A binder for this site on an ABM domain-containing protein from Bacillales faces a mixed chemical problem. Acids, lysines and amides crowd the surface, interspersed with a few aromatic and aliphatic side chains. The oily groups gain from being covered, but any polar group buried alongside them gives up its water and needs a new partner.

The target sequence: MFVKVYQYHIQKNKVDEYLAIQEKASEIYGRHLDFHTMYLNSKDDATKWIEISRYKDENEYQKSMDMINQQEEIQELFKAFQSLLVTDKSEISEEDFIEKKEKYTF

The starting design, an 83-residue minibinder: GLSKEEKEYAQTLINQGLKSFERAAKTQSPLEAIQEAKSFLAFGKFVFKRRFGKDAKEEIEKAEKAFNDAVKEYKKKVGLENQ

Here is the predicted structure of the unmutated complex.
């Protein structure tokens, strides 16, 4: 599995709007990709979020995202997302991983 | 290095943003149009960093120049050249 991890800070009073944007983005991504995403809110900092997305194939991901990023609807959703970031913490950090093993006890 | 196809993809996104700016310039207030250009530049830089990683610098600089030049020219046309 190819995994992308994002970290960013969302204004505390904008969580419902943030989740609505992510729902709309997921609908668009789902037309092109199979994926799994978790949206995690930090227990220690209510503005801090981690987004973890898992994809089956990195090459298919890249081809699909190249098409998706040319869509005006995604471009507008990104602008809306940016408006929800905490002003002095508006950076979006990103790191790529390769999932080597997954283990469940439940 | 970026491949020819990767550079063409980056240029396609820059051109889409310039067209979006041109539409905003015709249909919205000058300040809203300038904000549209800034917003699209932010999107482009995020996409280029995400897509190209450490090789994104040249494409980000091209996007910055393209949008800054377009906004500068627009400001001259609408009387905002010192802002």
């Amino acid at each position: 599995m190819f995994v992308k991890v994002y970290q960013y800070h969302i204004q505390k009073n904008k969580v419902d709007e943030y989740l609505a944007i992510q729902e709309k983005a997921s609908e668009i991504y789902g037309r092109h990709l199979d994926f799994h995403t978790m949206y995690l809110n930090s227990k220690d900092d209510a503005t801090k979020w981690i987004e973890i997305s898992r994809y089956k194939d990195e090459n298919e991901y890249q081809k699909s995202m190249d098409m998706i990023n040319q869509q005006e609807e995604i471009q507008e959703l990104f602008k809306a997302f940016q408006s929800l970031l905490v002003t002095d913490k508006s950076e979006i950090s990103e790191e790529d991983f390769i999932e080597k093993k997954e283990k469940y006890t439940f | 290095g970026l491949s020819k196809e990767e550079k063409e993809y980056a240029q396609t996104l820059i051109n889409q943003g310039l067209k979006s700016f041109e539409r905003a310039a015709k249909t919205q207030s000058p300040l809203e149009a300038i904000q549209e250009a800034k917003s699209f530049l932010a999107f482009g830089k995020f996409v280029f960093k995400r897509r190209f990683g450490k090789d994104a610098k040249e494409e980000i600089e091209k996007a910055e120049k393209a949008f800054n030049d377009a906004v500068k020219e627009y400001k001259k046309k609408v009387g905002l050249e010192n802002q």

The binder's first helix meets the target around Asp66, Gln70 and Glu72. Its second runs from the target's Lys79 past Phe78 to Tyr6, which lies on a strand. Every structure and every verdict on binding here comes from computation, not from experiment. Each candidate is made from the best design so far, called the working design, and is compared with it.

Can I order Glu59Gln without worrying about losing binding? Yes, predicted binding holds about steady. Position 59 is on the binder's third helix, and neither the acid nor the amide makes lasting contact with the target. With nothing gained, the starting design remains the working design.

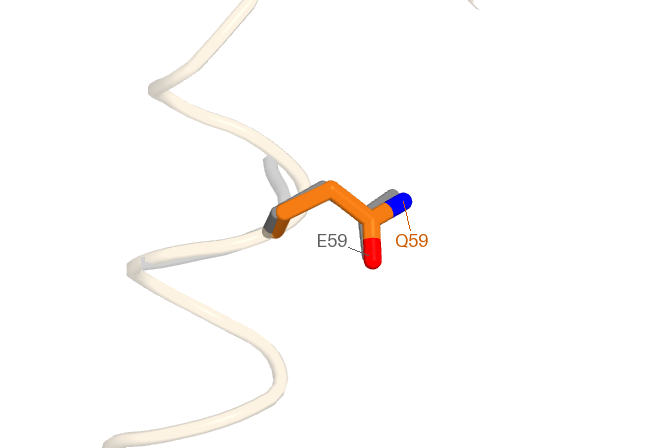
Glu59Gln, with no target residue near enough to draw; close-ups show the old side chain in gray, the new in orange and target residues in blue. Each close-up shows one of several predicted models, with close polar atoms joined by dashes; the discussion ignores those that don't recur across predictions.

How does Phe40Thr + Phe43Gln + Arg50Ser affect affinity? Predicted affinity falls sharply, and the candidate has no reliable docked position. On the binder's second helix, Phe40 normally lies against the target's Gln75, Phe43 covers Asn69, Gln75 and Phe78, and Arg50 hydrogen-bonds to Tyr6. Smaller polar replacements probably leave much of that surface uncovered, though the blame cannot be divided among them.

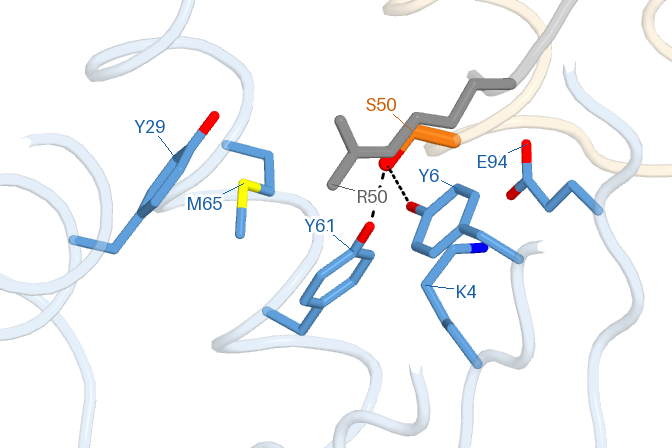
Arg50Ser, with target residues including Lys4, Tyr6, Tyr61 and Glu94.

Can Arg23Tyr + Phe46Thr + Arg51Asn out-bind the working design? No, it is predicted to fall far short, and its placement is uncertain. The edits remove the binder's salt bridges from Arg23 to the target's Glu72 and from Arg51 to Asp66. They also take away the Phe46 ring, which rests on the target's Tyr6, Phe78 and Ile92. Any of these losses could matter.

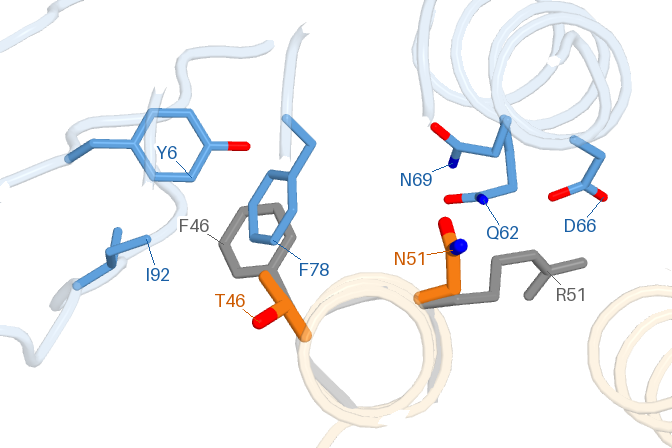
Phe46Thr and Arg51Asn laid onto the earlier pose, near the target's Tyr6, Asp66, Phe78 and Ile92.

What happens to binding with Tyr9Asp + Gln16Asn + Arg50His? It likely goes down a long way, with no convincing complex. On the binder's first helix, Tyr9 leans on the target's Asp66 and Gln70, while Gln16 hydrogen-bonds to Gln75 and the Gln70 backbone. Asp9 would put an acid near an acid, and Asn16 and His50 both have less reach than the residues they replace. All are plausible costs.

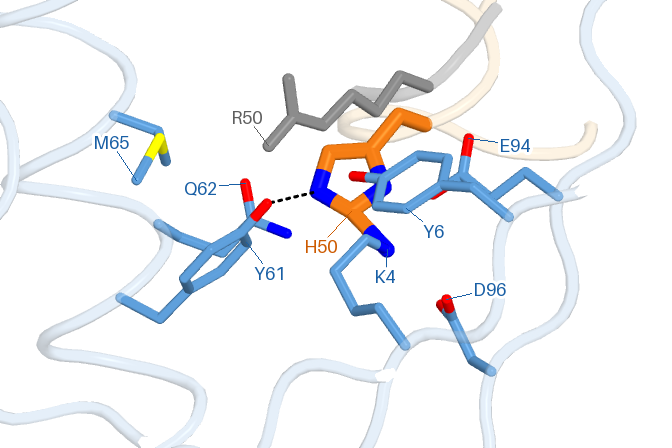
Arg50His, with target residues including Lys4, Tyr6, Tyr61 and Glu94.

If the binder carried Leu13His + Ala42Leu + Arg51Asn, would it bind more strongly? No, modelled binding weakens greatly, and no dependable pose emerges. The binder's Leu13 sits against the target's Gln70, and Ala42 just grazes Phe78 and Gln82. A leucine at 42 may crowd that spot, while Asn51 again gives up the salt bridge to the target's Asp66. No single edit is shown to be responsible.

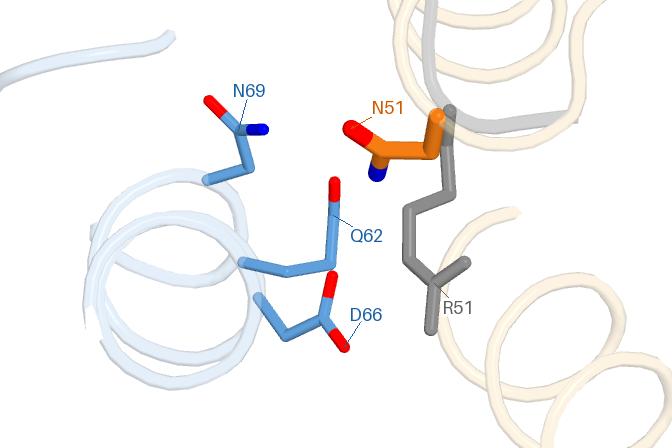
Arg51Asn laid onto the earlier pose, beside the target's Gln62, Asp66 and Asn69.

Is Phe43Arg + Val47Ile + Arg50Met safe to order? No, binding is expected to drop steeply, and the binder cannot be placed with confidence. Arg43 would bring a charge to the target's Phe78, Ile47 adds bulk where valine already meets Asn69, and Met50 is a poor substitute for arginine's hydrogen bond to Tyr6. Their effects cannot be separated here.

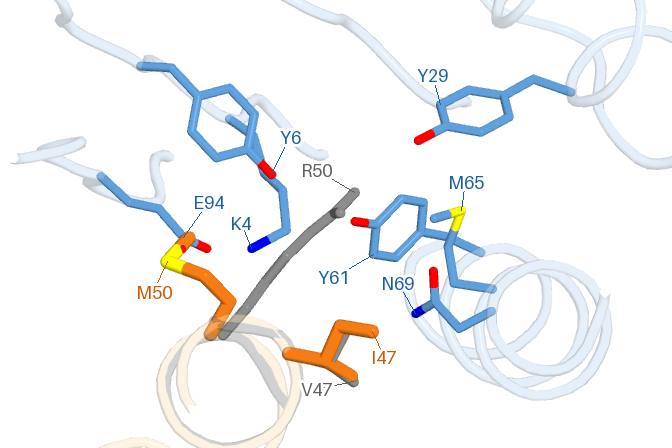
Arg50Met and Val47Ile laid onto the earlier pose, near the target's Tyr6, Tyr61, Met65 and Asn69.

What does Leu31Glu + Ser39Ala + Arg50Gln do to affinity? Computed affinity increases, and all three edits enter the working design. Binder position 31 stays out of contact, and Ala39 rests on the target's Lys79 as serine did. Gln50 keeps the hydrogen bond to the target's Tyr6, adds one to Tyr61, and lies against Lys4 and Glu94. The binder's Tyr9 also picks up a hydrogen bond to the Asp66 backbone. A neutral amide may suit this spot because it pairs with the tyrosines without bringing positive charge near Lys4, but the credit belongs to the edits as a group.

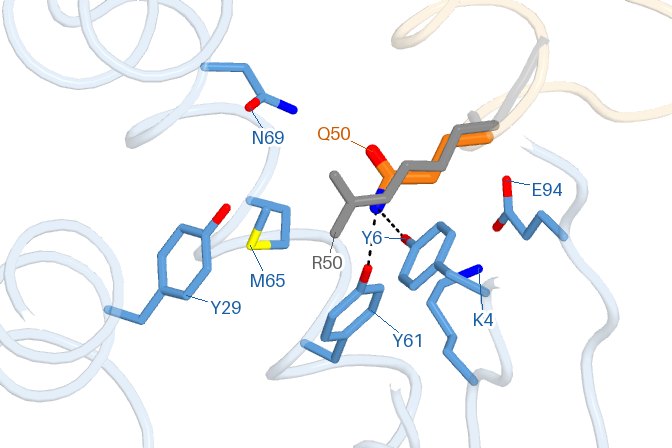
Arg50Gln, with target residues including Lys4, Tyr6, Tyr61 and Glu94.

Can Val47Tyr beat the working design? No, it is predicted to bind far more weakly, with no trustworthy pose. The binder's Val47 fits against the target's Asn69, midway along the contact face of the second helix. A tyrosine ring is probably too large for that space and holds the surfaces apart.

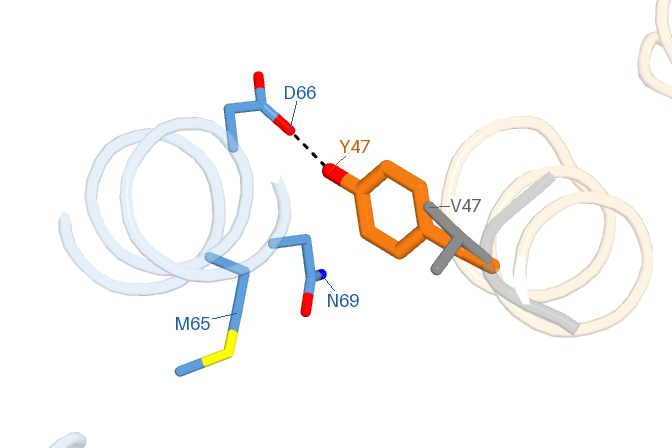
Val47Tyr, beside the target's Met65, Asp66 and Asn69.

What happens to binding in the Ala42Ser candidate? It likely goes up, and the edit is kept. Alanine only brushes the target's Phe78 and Gln82, whereas the serine hydroxyl hydrogen-bonds to Gln82. Adding a polar partner with very little bulk may explain the gain, which comes even though the binder's Tyr9 loses its bond to the Asp66 backbone.

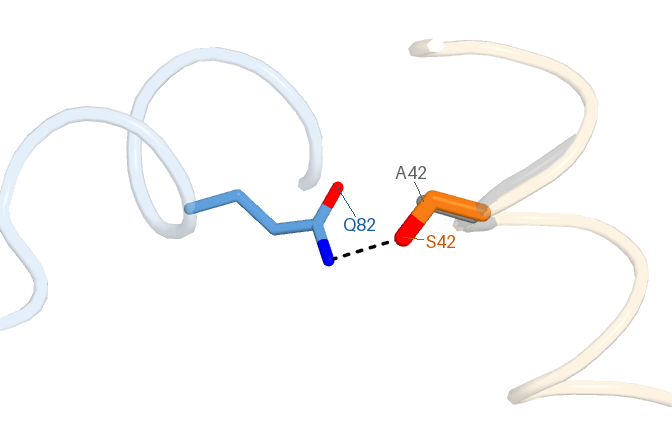
Ala42Ser, beside the target's Gln82.

If this working design carried Glu59Gln, would its binding get stronger? No, predicted binding stays about the same. As before, neither side chain on the binder's third helix engages the target, so the glutamate stays.

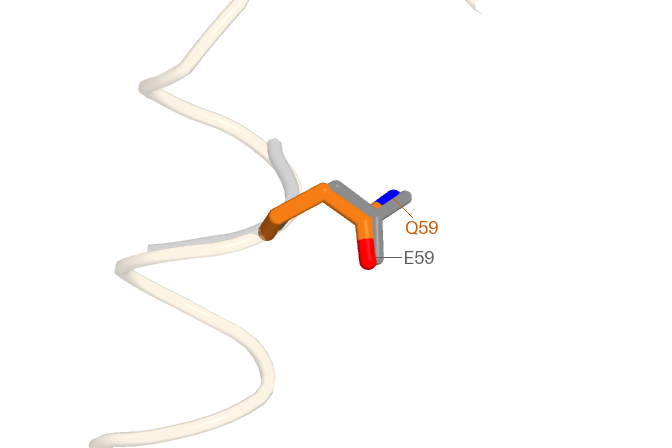
Glu59Gln, with no target residue close enough to be drawn.

Can I order Glu36Gln without risking binding? No, binding likely drops. The binder's Glu36 forms a salt bridge with the target's Lys79 but also sits near the like-charged Glu76. Glutamine removes that repulsion and hydrogen-bonds to both, and the binder's Tyr9 regains its backbone bond. Tidy as that looks, the result suggests that the salt bridge is worth more, so Glu36 remains.

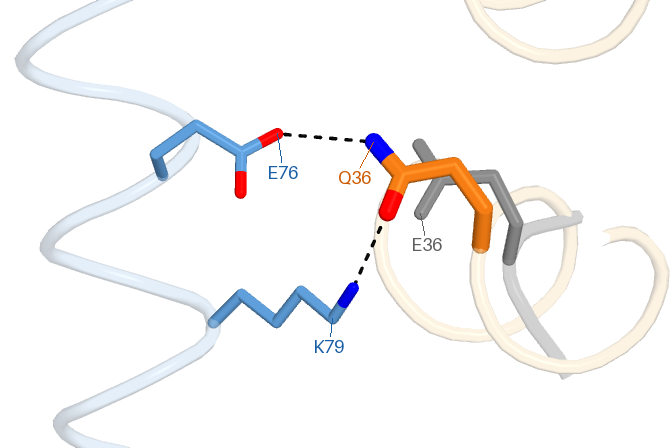
Glu36Gln, beside the target's Glu76 and Lys79.

How does Gly44Leu affect affinity? Predicted affinity rises, and Leu44 joins the working design. The contacts do not explain this: neither residue makes steady contact with the target, and the binder's Ser42 loses its hydrogen bond to Gln82. Leucine favors a helix much more than glycine does, so it may steady the second helix, which supplies much of the interface.

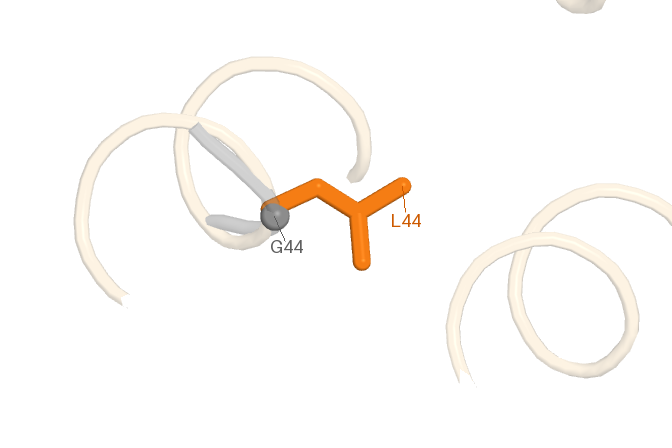
Gly44Leu, with no target residue close enough to be drawn.

Can Phe43Tyr out-bind the working design? No, the prediction is roughly a tie. The binder's ring still covers the target's Gln75 and Phe78, and its new hydroxyl hydrogen-bonds to the backbone of Asn69, a residue that phenylalanine simply rests against. The bond may only repay the cost of taking the hydroxyl out of water. Phe43 stays.

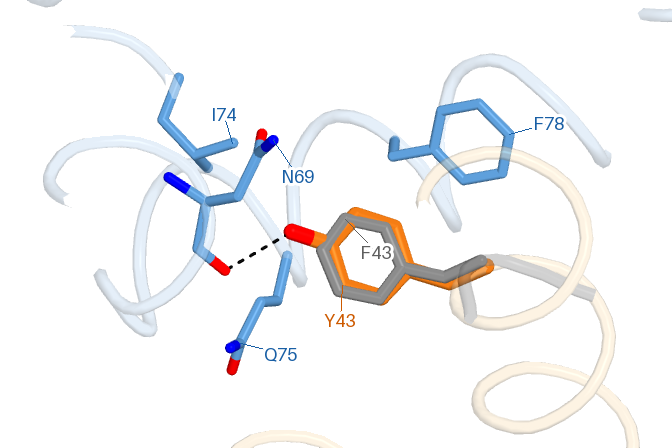
Phe43Tyr, with the target's Asn69, Ile74, Gln75 and Phe78.

What becomes of binding with Phe46Lys? It is expected to fall heavily. The binder's Phe46 spans the target's Tyr6, Phe78 and Ile92, while lysine keeps only the Phe78 contact. The returning hydrogen bond from the binder's Ser42 to Gln82 does not compensate. This oily patch seems to need a broad nonpolar face, which neither lysine nor the earlier threonine offers.

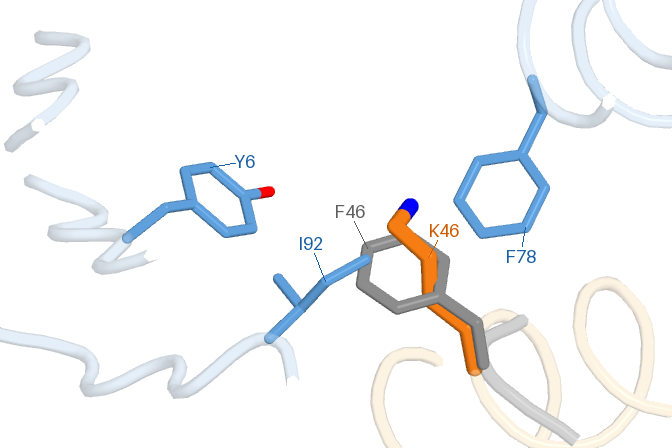
Phe46Lys, with the target's Tyr6, Phe78 and Ile92.

If the binder carried Arg51Gln, would it hold the target more tightly? No, modelled binding is about unchanged, so Arg51 is retained. Glutamine trades the salt bridge to the target's Asp66 for hydrogen bonds to Gln62, Asp66 and Asn69, and rests on Met65. Next door, the binder's Gln50 gains bonds to Lys4 and Asn69. This neutral network appears to be worth about as much as the charged pair.

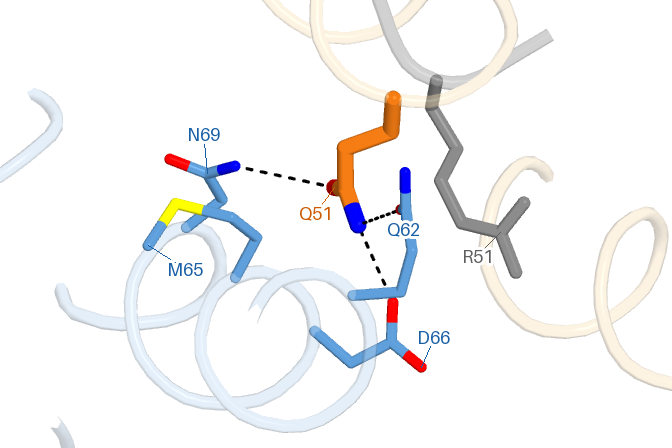
Arg51Gln, with the target's Gln62, Met65, Asp66 and Asn69.

Can I order Glu36Lys + Ala39Gly + Phe40His and count on keeping binding? No, binding likely declines. Lys36 moves the binder's salt bridge from the target's Lys79 to Glu76, and His40 keeps the Gln75 contact while hydrogen-bonding to Lys79. Gly39, however, hardly reaches Lys79 and may loosen the helix. Elsewhere, the binder's Tyr9 regains its backbone bond, but Phe46 slips off the target's Tyr6. The loss cannot be pinned on one edit.

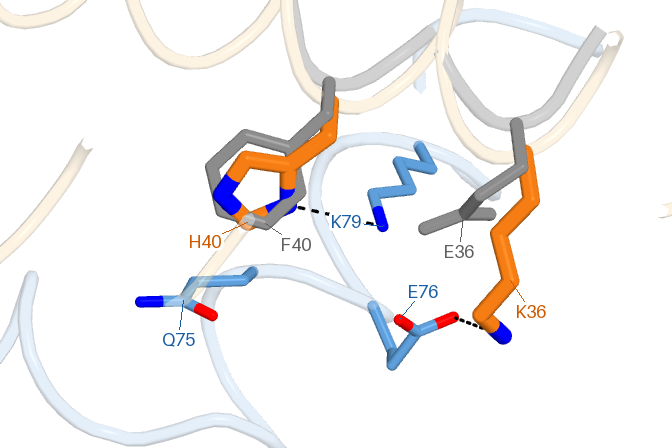
Glu36Lys and Phe40His, with the target's Gln75, Glu76 and Lys79.

What is the effect of Gln50Trp on affinity? Computed affinity decreases sharply. Tryptophan keeps a hydrogen bond to the target's Tyr61 and lies against Tyr61 and Met65, but gives up glutamine's bond to Tyr6 and its contact with Lys4. The binder's Phe46 also loses Tyr6. Although its Tyr9 and Ser42 recover their hydrogen bonds, the bulky ring seems to cost the binder its hold on the target's strand.

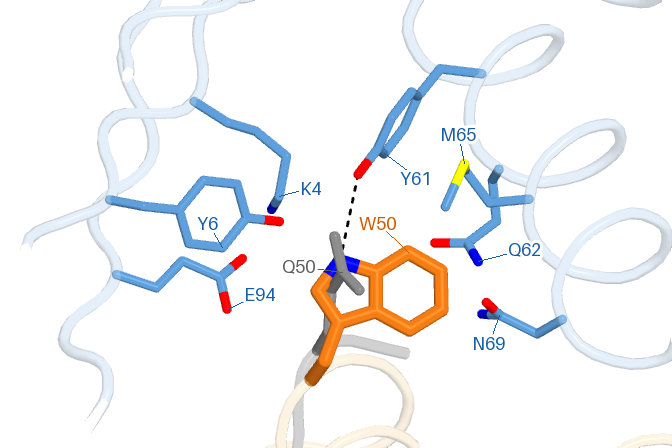
Gln50Trp, with target residues including Lys4, Tyr6, Tyr61 and Met65.

Can Arg51Trp outdo the working design? No, in the prediction it trails by a wide margin. Tryptophan rests on the target's Gln62 and Asp66 as arginine does, but the salt bridge is gone, and a new bond from the binder's Gln50 to Asn69 does not make up for it. Unlike glutamine, the ring appears to cover these polar residues without giving them partners.

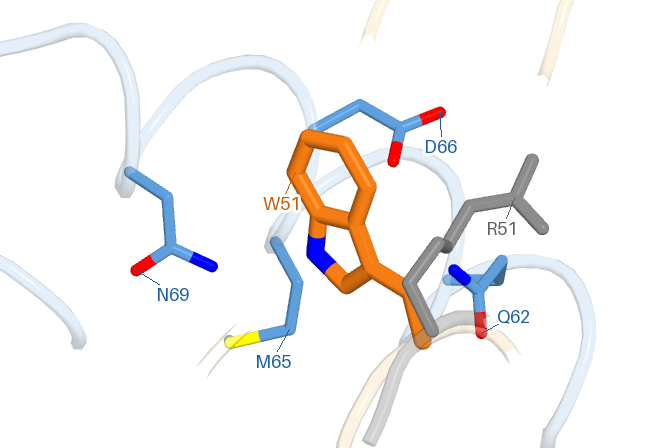
Arg51Trp, with the target's Gln62, Met65, Asp66 and Asn69.

What happens to binding in the Phe43Lys candidate? It likely drops a great deal, and no credible pose remains. The binder loses the ring that covers the target's Asn69, Gln75 and Phe78, and gains a flexible, positive side chain not far from Lys79. Since tyrosine is tolerated here, the aromatic face is probably what matters.

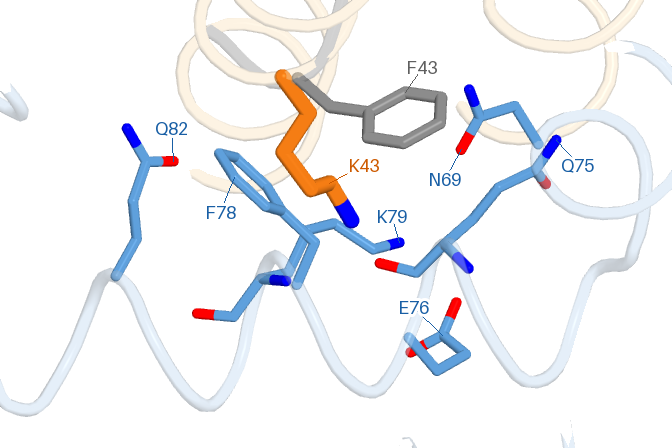
Phe43Lys laid onto the earlier pose, near the target's Asn69, Gln75, Phe78 and Lys79.

The best design overall is the one completed by Gly44Leu, carrying Leu31Glu + Ser39Ala + Ala42Ser + Gly44Leu + Arg50Gln. It is predicted to bind far better than the starting design, and its modelled interface is a confident one.

Its sequence: GLSKEEKEYAQTLINQGLKSFERAAKTQSPEEAIQEAKAFLSFLKFVFKQRFGKDAKEEIEKAEKAFNDAVKEYKKKVGLENQ

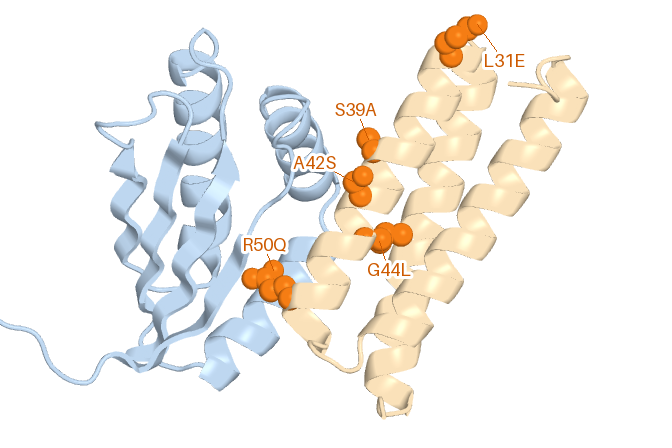
The whole final complex, with the target in pale blue, the binder in pale orange and side chains that differ from the start as orange spheres.

The predictions favor a binder whose second helix carries an aromatic center flanked by polar partners. Position 43 wants phenylalanine or tyrosine over the target's Gln75 and Phe78, and position 46 does well with phenylalanine across Tyr6, Phe78 and Ile92. Beside them, a compact valine at 47 suits the target's Asn69.

Toward one end, the models favor glutamine at binder position 50, bonding to the target's Tyr6 and Tyr61, though it arrives with other edits. Position 51 takes arginine or glutamine to pair with Asp66. Toward the other end, glutamate at 36 is preferred for the target's Lys79. Serine at 42 and leucine at 44 each improve predicted binding, although neither has a steady target contact in the final model. The binder's Tyr9, Leu13, Gln16, Arg23, Ala39 and Phe40 complete the interface, but none is tested alone.

The predictions argue against lysine at binder positions 43 and 46, tyrosine at 47, tryptophan at 50 or 51, and neutralizing Glu36. They also warn against judging an edit by its new hydrogen bonds, which here accompany gains, ties and losses alike.